Interviewer: What is the target?

Designer: The substrate-binding protein of a LysR family transcriptional regulator from Treponema, possibly just one domain. The site is mostly helical, mixing aromatic and charged side chains. All structures and binding effects here are computed, with no experimental test.

Interviewer: The target sequence is: MSFGCGELAAMKILPELIKDFKNFHPAVTYDIFTANADVIKEQMKKGIIDIGILLEPIDIEKFSFVRFEKCEEWVALINADDPLAKKEYITPKDFENKPLILPRRSNVQNEILSWLGEYFDEKKLMFTSSFTTNGALMVQAGLASFITIGNSTPFEYNSPSSKIVSRPLKPKLTANSVIAWKKGQPLSPAVRKFIEMFRFSKFNSQENV

Our starting 64-residue minibinder is: GKKLTFKEFKELVREYAAEFVEEFYKVLDPDSMGKTMEELYEVYLENQDEINKIFEKILKRKSQ

Predicted starting complex, target first:
Amino acid sequence: MSFGCGELAAMKILPELIKDFKNFHPAVTYDIFTANADVIKEQMKKGIIDIGILLEPIDIEKFSFVRFEKCEEWVALINADDPLAKKEYITPKDFENKPLILPRRSNVQNEILSWLGEYFDEKKLMFTSSFTTNGALMVQAGLASFITIGNSTPFEYNSPSSKIVSRPLKPKLTANSVIAWKKGQPLSPAVRKFIEMFRFSKFNSQENV
Amino acid sequence: GKKLTFKEFKELVREYAAEFVEEFYKVLDPDSMGKTMEELYEVYLENQDEINKIFEKILKRKSQ
């Protein structure tokens, strides 16, 4: 069973789902393919990836999906020695004249640029990064601050051993994430049961109706 | 066993989703995937004794 995902907080739910699922399907093995959403969607269309964990919007003509209960939240990763690390929240104005790391993918980047508004200076965009993990190393080194998806990596931010703090944005910037699969594709019994398990679980955003 | 309300049924299914999928599809037609919670509750009402046994198995395992 193959999953495709970038670095999203929703991926932290997948181990919990697999722990339950493996008790009934001990012979199933798993492949986790980490890539940007465009690569994942192409692999899903080719039948190479069974399930995508993706941000909305999703092409509803090509994919079926079930939404996660919790939204993805954008945060600022900041070097612990930066004065901004002392703030409870980070605003667009706080990034004025500050070196930045942004996600490489243009659709995601455009949402962050809209949030920054007049306080974005393209001369201060020091890095782009496909994923949070490697970009966070630049934050740790004190080179720039990173606007990225929060809670999306196993890094422990805000700890005494970490040189990185994670701070919420104000105003809040969020996105919905989904489990998605290709429409019209025959699904193996294991994949079908996995999707149904998610649909019934507390992790699905199903409304009370 | 006692008849579950829709709210009670929904809460059990959402809490024990993996167990429910495995036991419930032993009772149902394999082509019944994609049912809503309301449709599942209708199936529950038609098969209360069998499905209550499923929940009893699940709750017994969780109490260990």
């Amino acid at each position: 069973m193959s999953f495709g995902c970038g670095e999203l907080a929703a991926m932290k739910i997948l181990p919990e789902l697999i722990k339950d699922f493996k008790n009934f399907h001990p012979a199933v093995t798993y492949d986790i393919f980490t890539a940007n959403a465009d690569v994942i969607k192409e692999q899903m269309k080719k039948g190479i990836i069974d399930i995508g964990i993706l941000l909305e919007p999703i092409d509803i003509e090509k994919f079926s999906f079930v939404r996660f209960e919790k939204c993805e939240e954008w945060v600022a990763l900041i070097n612990a020695d930066d004065p901004l690390a002392k703030k409870e929240y980070i605003t667009p104005k706080d990034f004025e004249n500050k070196p930045l790391i942004l996600p490489r993918r243009s659709n995601v980047q455009n949402e962050i640029l809209s949030w920054l508004g007049e306080y974005f200076d393209e001369k201060k965009l020091m890095f782009t990064s496909s994923f949070t993990t490697n970009g966070a190393l630049m934050v740790q080194a004190g080179l720039a601050s990173f606007i990225t998806i929060g809670n999306s990596t196993p890094f422990e931010y805000n700890s005494p051993s970490s040189k990185i703090v994670s701070r919420p944005l104000k105003p809040k910037l969020t996105a919905n994430s989904v489990i998605a699969w290709k429409k019209g594709q025959p699904l193996s019994p294991a994949v079908r049961k996995f999707i149904e398990m998610f649909r019934f679980s507390k992790f699905n955003s199903q409304e009370n109706v | 066993g006692k008849k579950l309300t829709f709210k009670e049924f929904k809460e059990l299914v959402r809490e024990y989703a993996a167990e429910f999928v495995e036991e419930f599809y032993k009772v149902l037609d394999p082509d019944s995937m994609g049912k809503t919670m309301e449709e599942l509750y209708e199936v529950y009402l038609e098969n209360q004794d069998e499905i209550n046994k499923i929940f009893e198995k699940i709750l017994k395992r969780k109490s260990q």

How do they meet?

Designer: The binder's second helix lies across target F24, K193, E196, M197 and F200. Its first helix reaches target S201 and K202, and a loop runs past target R192 and R199.

Interviewer: What happens with binder mutations E15H, A18H and E22R?

Designer: The candidate is far inferior by the score, with no reliable pose. In helix 2, A18 sits against target D20, F24 and M197, while E22 pairs with target K193. Crowding and charge repulsion are plausible, but neither is isolated.

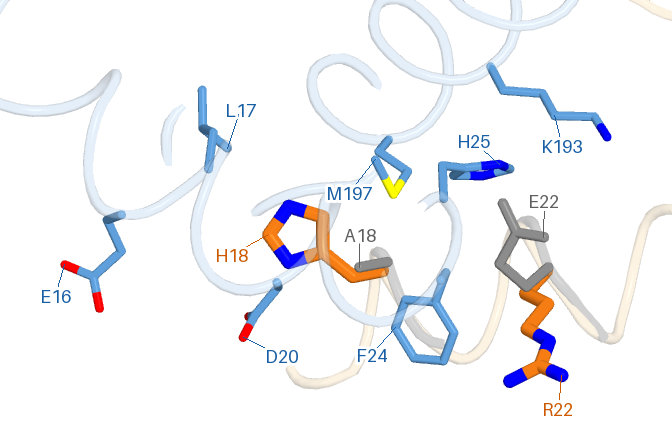
A18H and E22R near target D20, F24, H25, K193 and M197, with old side chains gray, new ones orange and target residues blue. These views use one predicted model apiece and draw its polar contacts as dashes; a bond that most other predictions lack is treated as absent in the text.

Interviewer: And F6I with E19Y?

Designer: By the score, it is about level with the start, which stays. Isoleucine loses F6's contact with target V209, while tyrosine rests on target F24 as glutamate did.

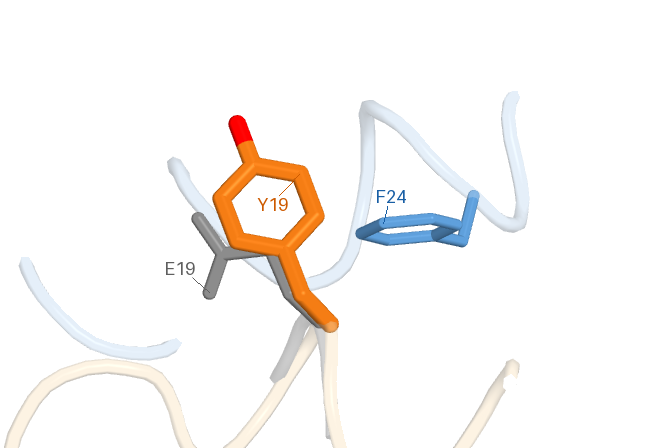
E19Y beside target F24.

Interviewer: What about E19N with R61Y?

Designer: Again, the score is essentially unchanged, so neither is kept. Asparagine also meets target F24, suggesting position 19 needs no charge. In helix 4, R61 only grazes F24, and tyrosine finds no lasting contact.

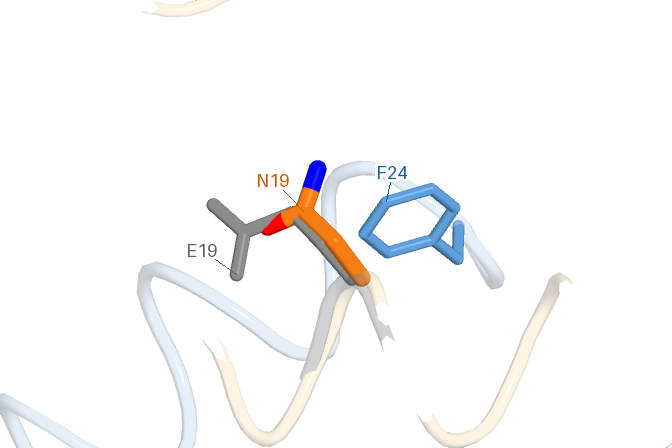
E19N beside target F24.

Interviewer: How do L28F and T36N fare?

Designer: This candidate is superior by the score and becomes the best design so far. Neither loop residue does much directly: position 28 has no stable contact, and position 36 shifts from brushing target R199 to brushing F200. Binder M33 and M37 now pack against F200, while binder F20 leaves it. The loop may settle differently, but neither mutation can be credited alone.

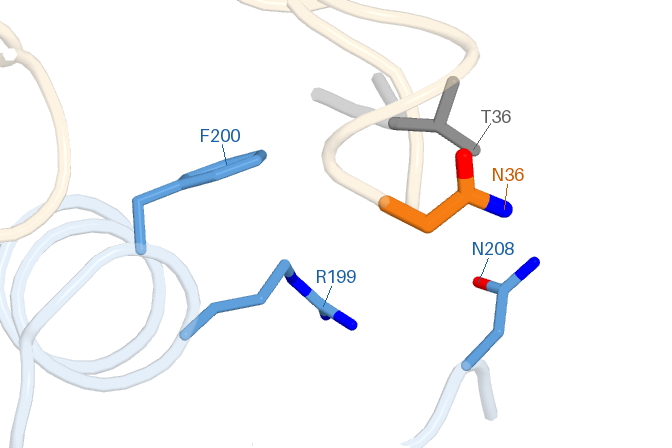
T36N near target R199, F200 and N208.

Interviewer: What does V21L do?

Designer: It is inferior by the score and is dropped. Valine, in helix 2, touches target E196; leucine also reaches M197 and F200. However, the salt bridges from binder E22 to target K193 and binder D31 to target R192 disappear. The extra bulk may displace those pairs.

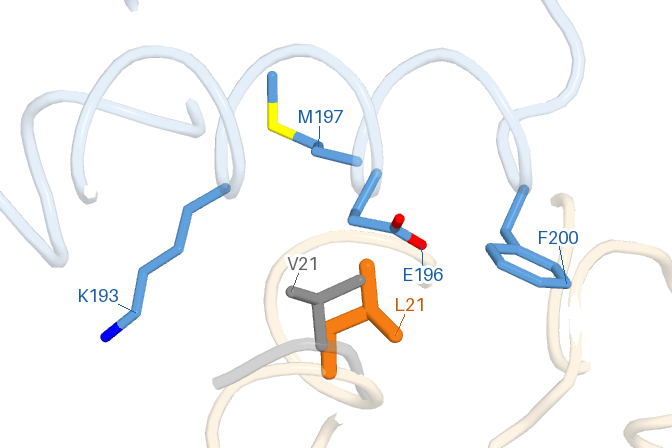
V21L among target K193, E196, M197 and F200.

Interviewer: And K35D, in the loop?

Designer: The score is comparable, so it is not adopted here. Both residues hydrogen-bond to target R199 through the backbone, which may explain why reversing the charge matters little.

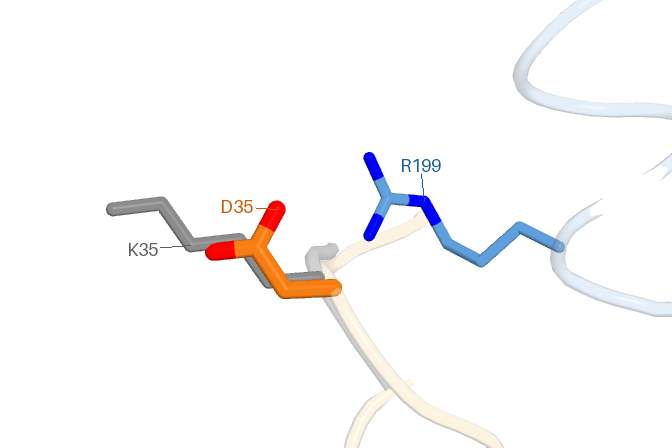
K35D beside target R199.

Interviewer: What about E22F with K35R?

Designer: It roughly ties by the score, and neither is retained. Phenylalanine keeps contact with target F24 but gives up the hydrogen bond to H25 and salt bridge to K193. Arginine only skims target R199. New packing, from binder A17 to target M197 and binder V21 to target K193, may compensate.

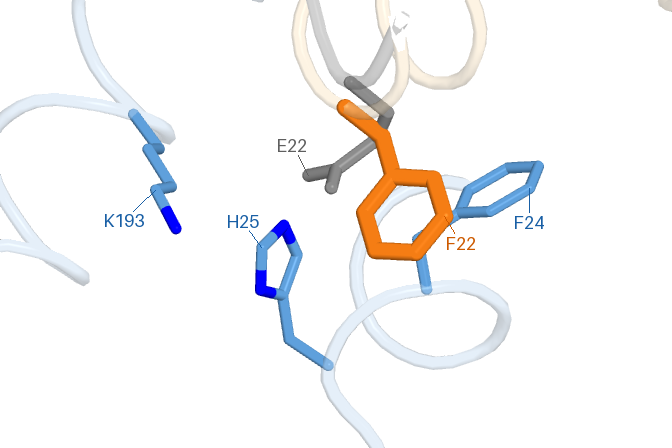
E22F near target F24, H25 and K193.

Interviewer: How about M37D and L40Y?

Designer: The score rates it far inferior, and no dependable pose emerges. Both original residues, in helix 3, lie against target F200. A charge and a bulkier ring probably suit that hydrophobic contact poorly, though either could be responsible.

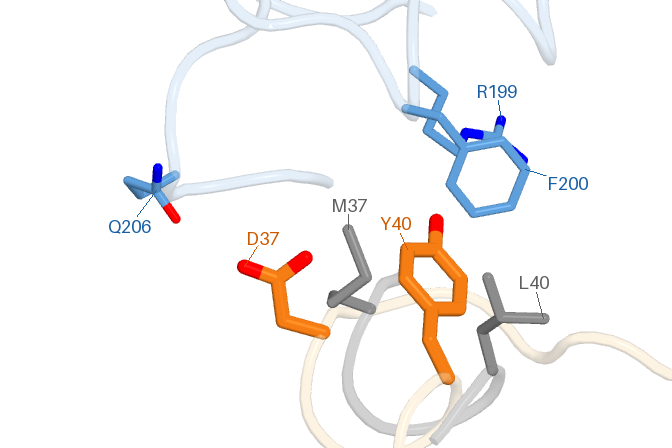
L40Y and M37D near target R199, F200 and Q206.

Interviewer: And E19D with Y25W?

Designer: Superior by the score, so both carry forward. Position 19 still touches target F24. At binder position 25, tyrosine packs against target K193, whereas tryptophan covers R192 too. Its broader ring plausibly suits the hydrocarbon stems of those side chains, although the two mutations are not tested separately.

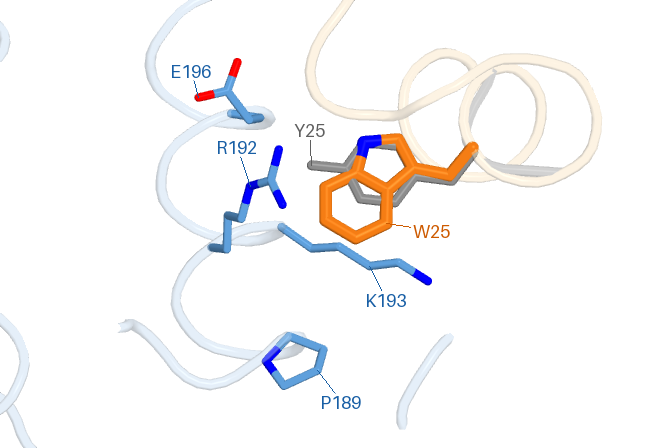
Y25W beside target P189, R192, K193 and E196.

Interviewer: What comes of A18L with K26E?

Designer: A candidate far inferior by the score. Leucine adds target F21 and F24 to alanine's contacts with D20 and M197, but binder D31 loses its salt bridge and binder M33 leaves target F200. Position 26 has no stable contact either way. As with histidine, I suspect position 18 lacks room.

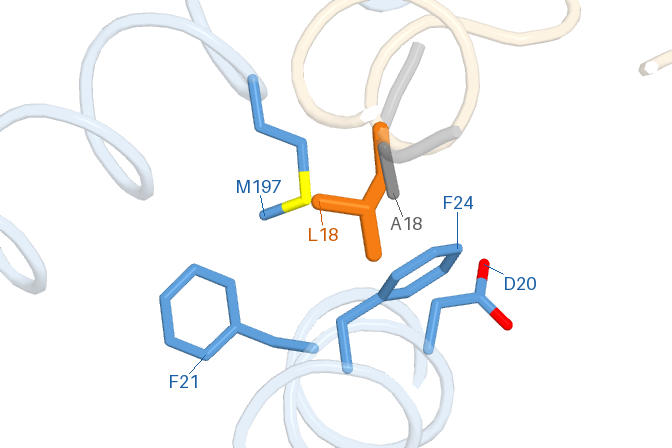
A18L among target D20, F21, F24 and M197.

Interviewer: What about R14M, G34A and K35D together?

Designer: The trio is superior by the score and joins the best design so far. In helix 1, methionine keeps arginine's packing on target S201 and K202, but loses the hydrogen bonds to their backbone and the salt bridge to target E69. Loop positions 34 and 35 touch only lightly. Elsewhere, binder W25 gains target P189 and a hydrogen bond to E196, and binder K10 meets target Q206. Better seating may outweigh the lost bonds; K35D alone made little difference earlier.

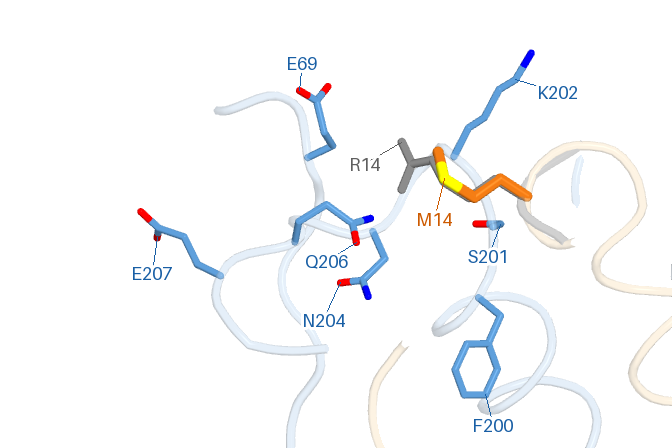
R14M near target E69, S201, K202, N204 and Q206.

Interviewer: And K10R with E22D?

Designer: By the score, it is far inferior. Arginine loses K10's contact with target Q206. The shorter aspartate still pairs with target K193 but no longer reaches H25. Since the E22F candidate lost H25 without penalty, that loss alone may not explain this.

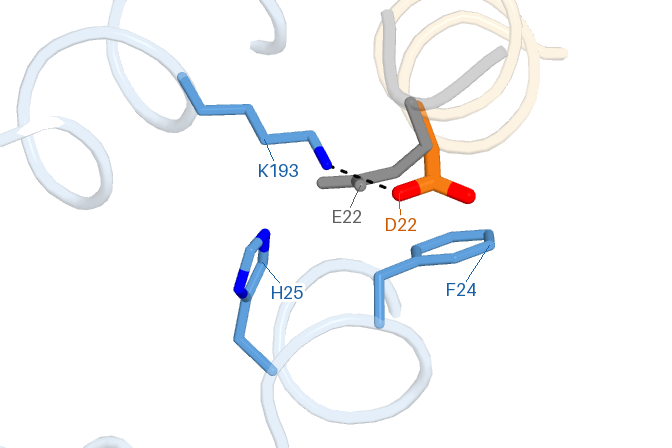
E22D near target F24, H25 and K193.

Interviewer: How do V13I, P30R and D35N do?

Designer: They are far inferior by the score too. Isoleucine touches target F200 as valine did, and asparagine makes a backbone hydrogen bond to target R199 where aspartate only brushed it. But P30's backbone bond to target R192 vanishes, along with the neighboring D31 salt bridge. Proline may hold that loop in shape, though its role is not isolated.

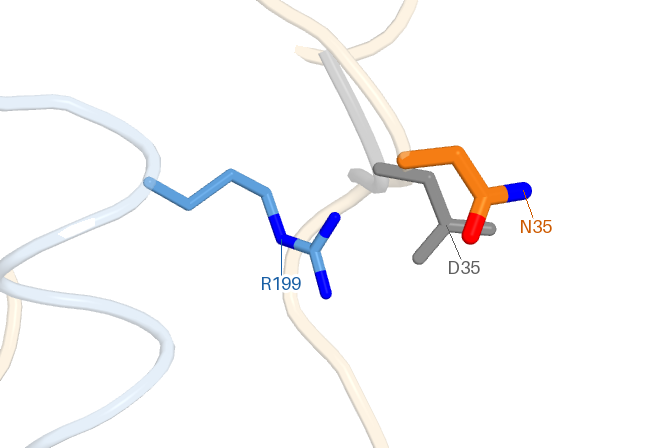
D35N beside target R199.

Interviewer: What about M14R with M33R?

Designer: The score puts it far inferior to the best design so far. Arginine 14 regains hydrogen bonds to the target backbone. In the loop, M33 packs on target E196 and F200, whereas arginine merely grazes R192 and E196. Losing hydrophobic cover on F200 may be costly, but the reversal at 14 could contribute.

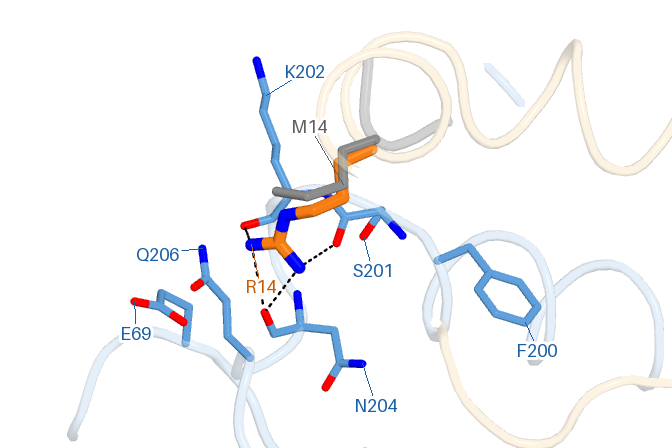
M14R near target S201, K202, N204 and Q206.

Interviewer: And A17P alone?

Designer: It is superior by the score and is kept. Proline retains alanine's contacts with target M197 and S201 and adds F200, while binder M14 leaves S201. Proline often disrupts helices, but here, near the start of helix 2, its ring may steady the backbone while adding nonpolar contact.

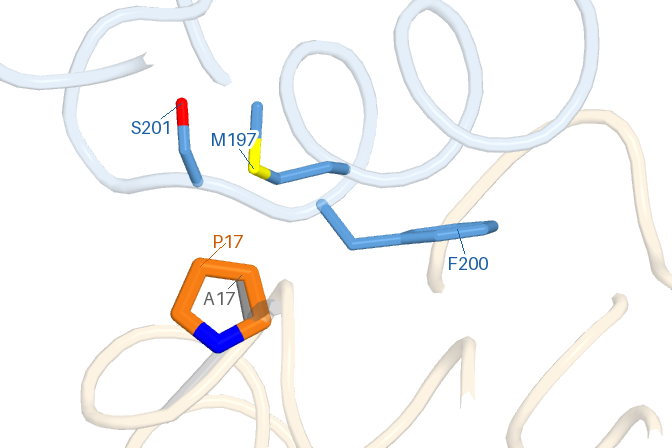
A17P against target M197, F200 and S201.

Interviewer: What happens with M33F and R61Y?

Designer: That candidate is inferior by the score. Phenylalanine touches target E196 and F200 just as methionine does, and tyrosine 61 again lacks a lasting contact. Binder E22 loses packing against target H25. A rigid ring at 33 may fit less well, but the contacts leave the cause unclear.

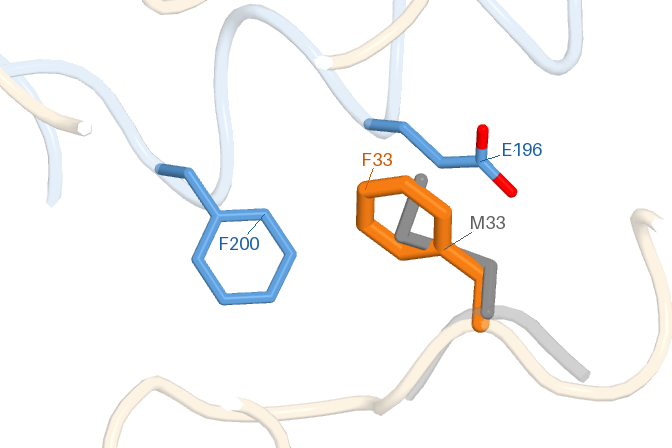
M33F beside target E196 and F200.

Interviewer: Which design comes out best overall?

Designer: The one carrying R14M, A17P, E19D, Y25W, L28F, G34A, K35D and T36N. It is far superior to the start by the score, with a confidently predicted interface.

Its sequence is: GKKLTFKEFKELVMEYPADFVEEFWKVFDPDSMADNMEELYEVYLENQDEINKIFEKILKRKSQ

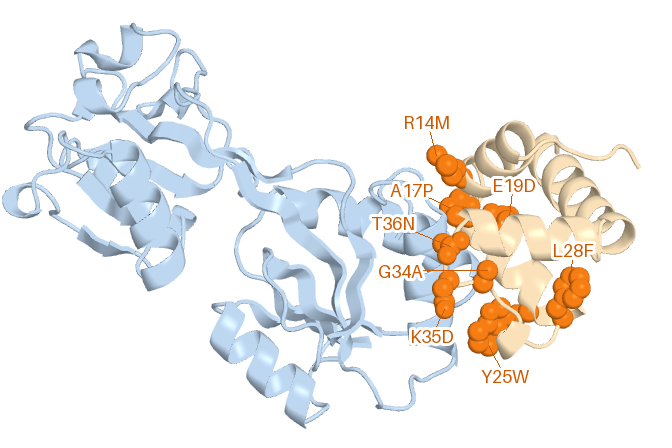
The final complex, with the target pale blue, the binder pale orange and side chains that differ from the start as orange spheres.

Interviewer: So what does this target want from a binder?

Designer: The predictions favor nonpolar side chains around target F200, supplied by binder V13, P17, M33, M37 and L40. In helix 2, they favor compact residues at 18 and 21, and tryptophan at 25 across target P189, R192, K193 and E196. Binder E22 pairs with target K193 and H25, though a candidate with phenylalanine there holds level. Binder P30 and D31 secure target R192, while binder K10 and M14 meet target Q206. Binder positions 19 and 35 appear tolerant.

The predictions argue against extra bulk at 18 or 21, charges at 33 or 37, and changes that break the loop's hold on target R192. Most of those warnings come from combined mutations, so they remain inferences.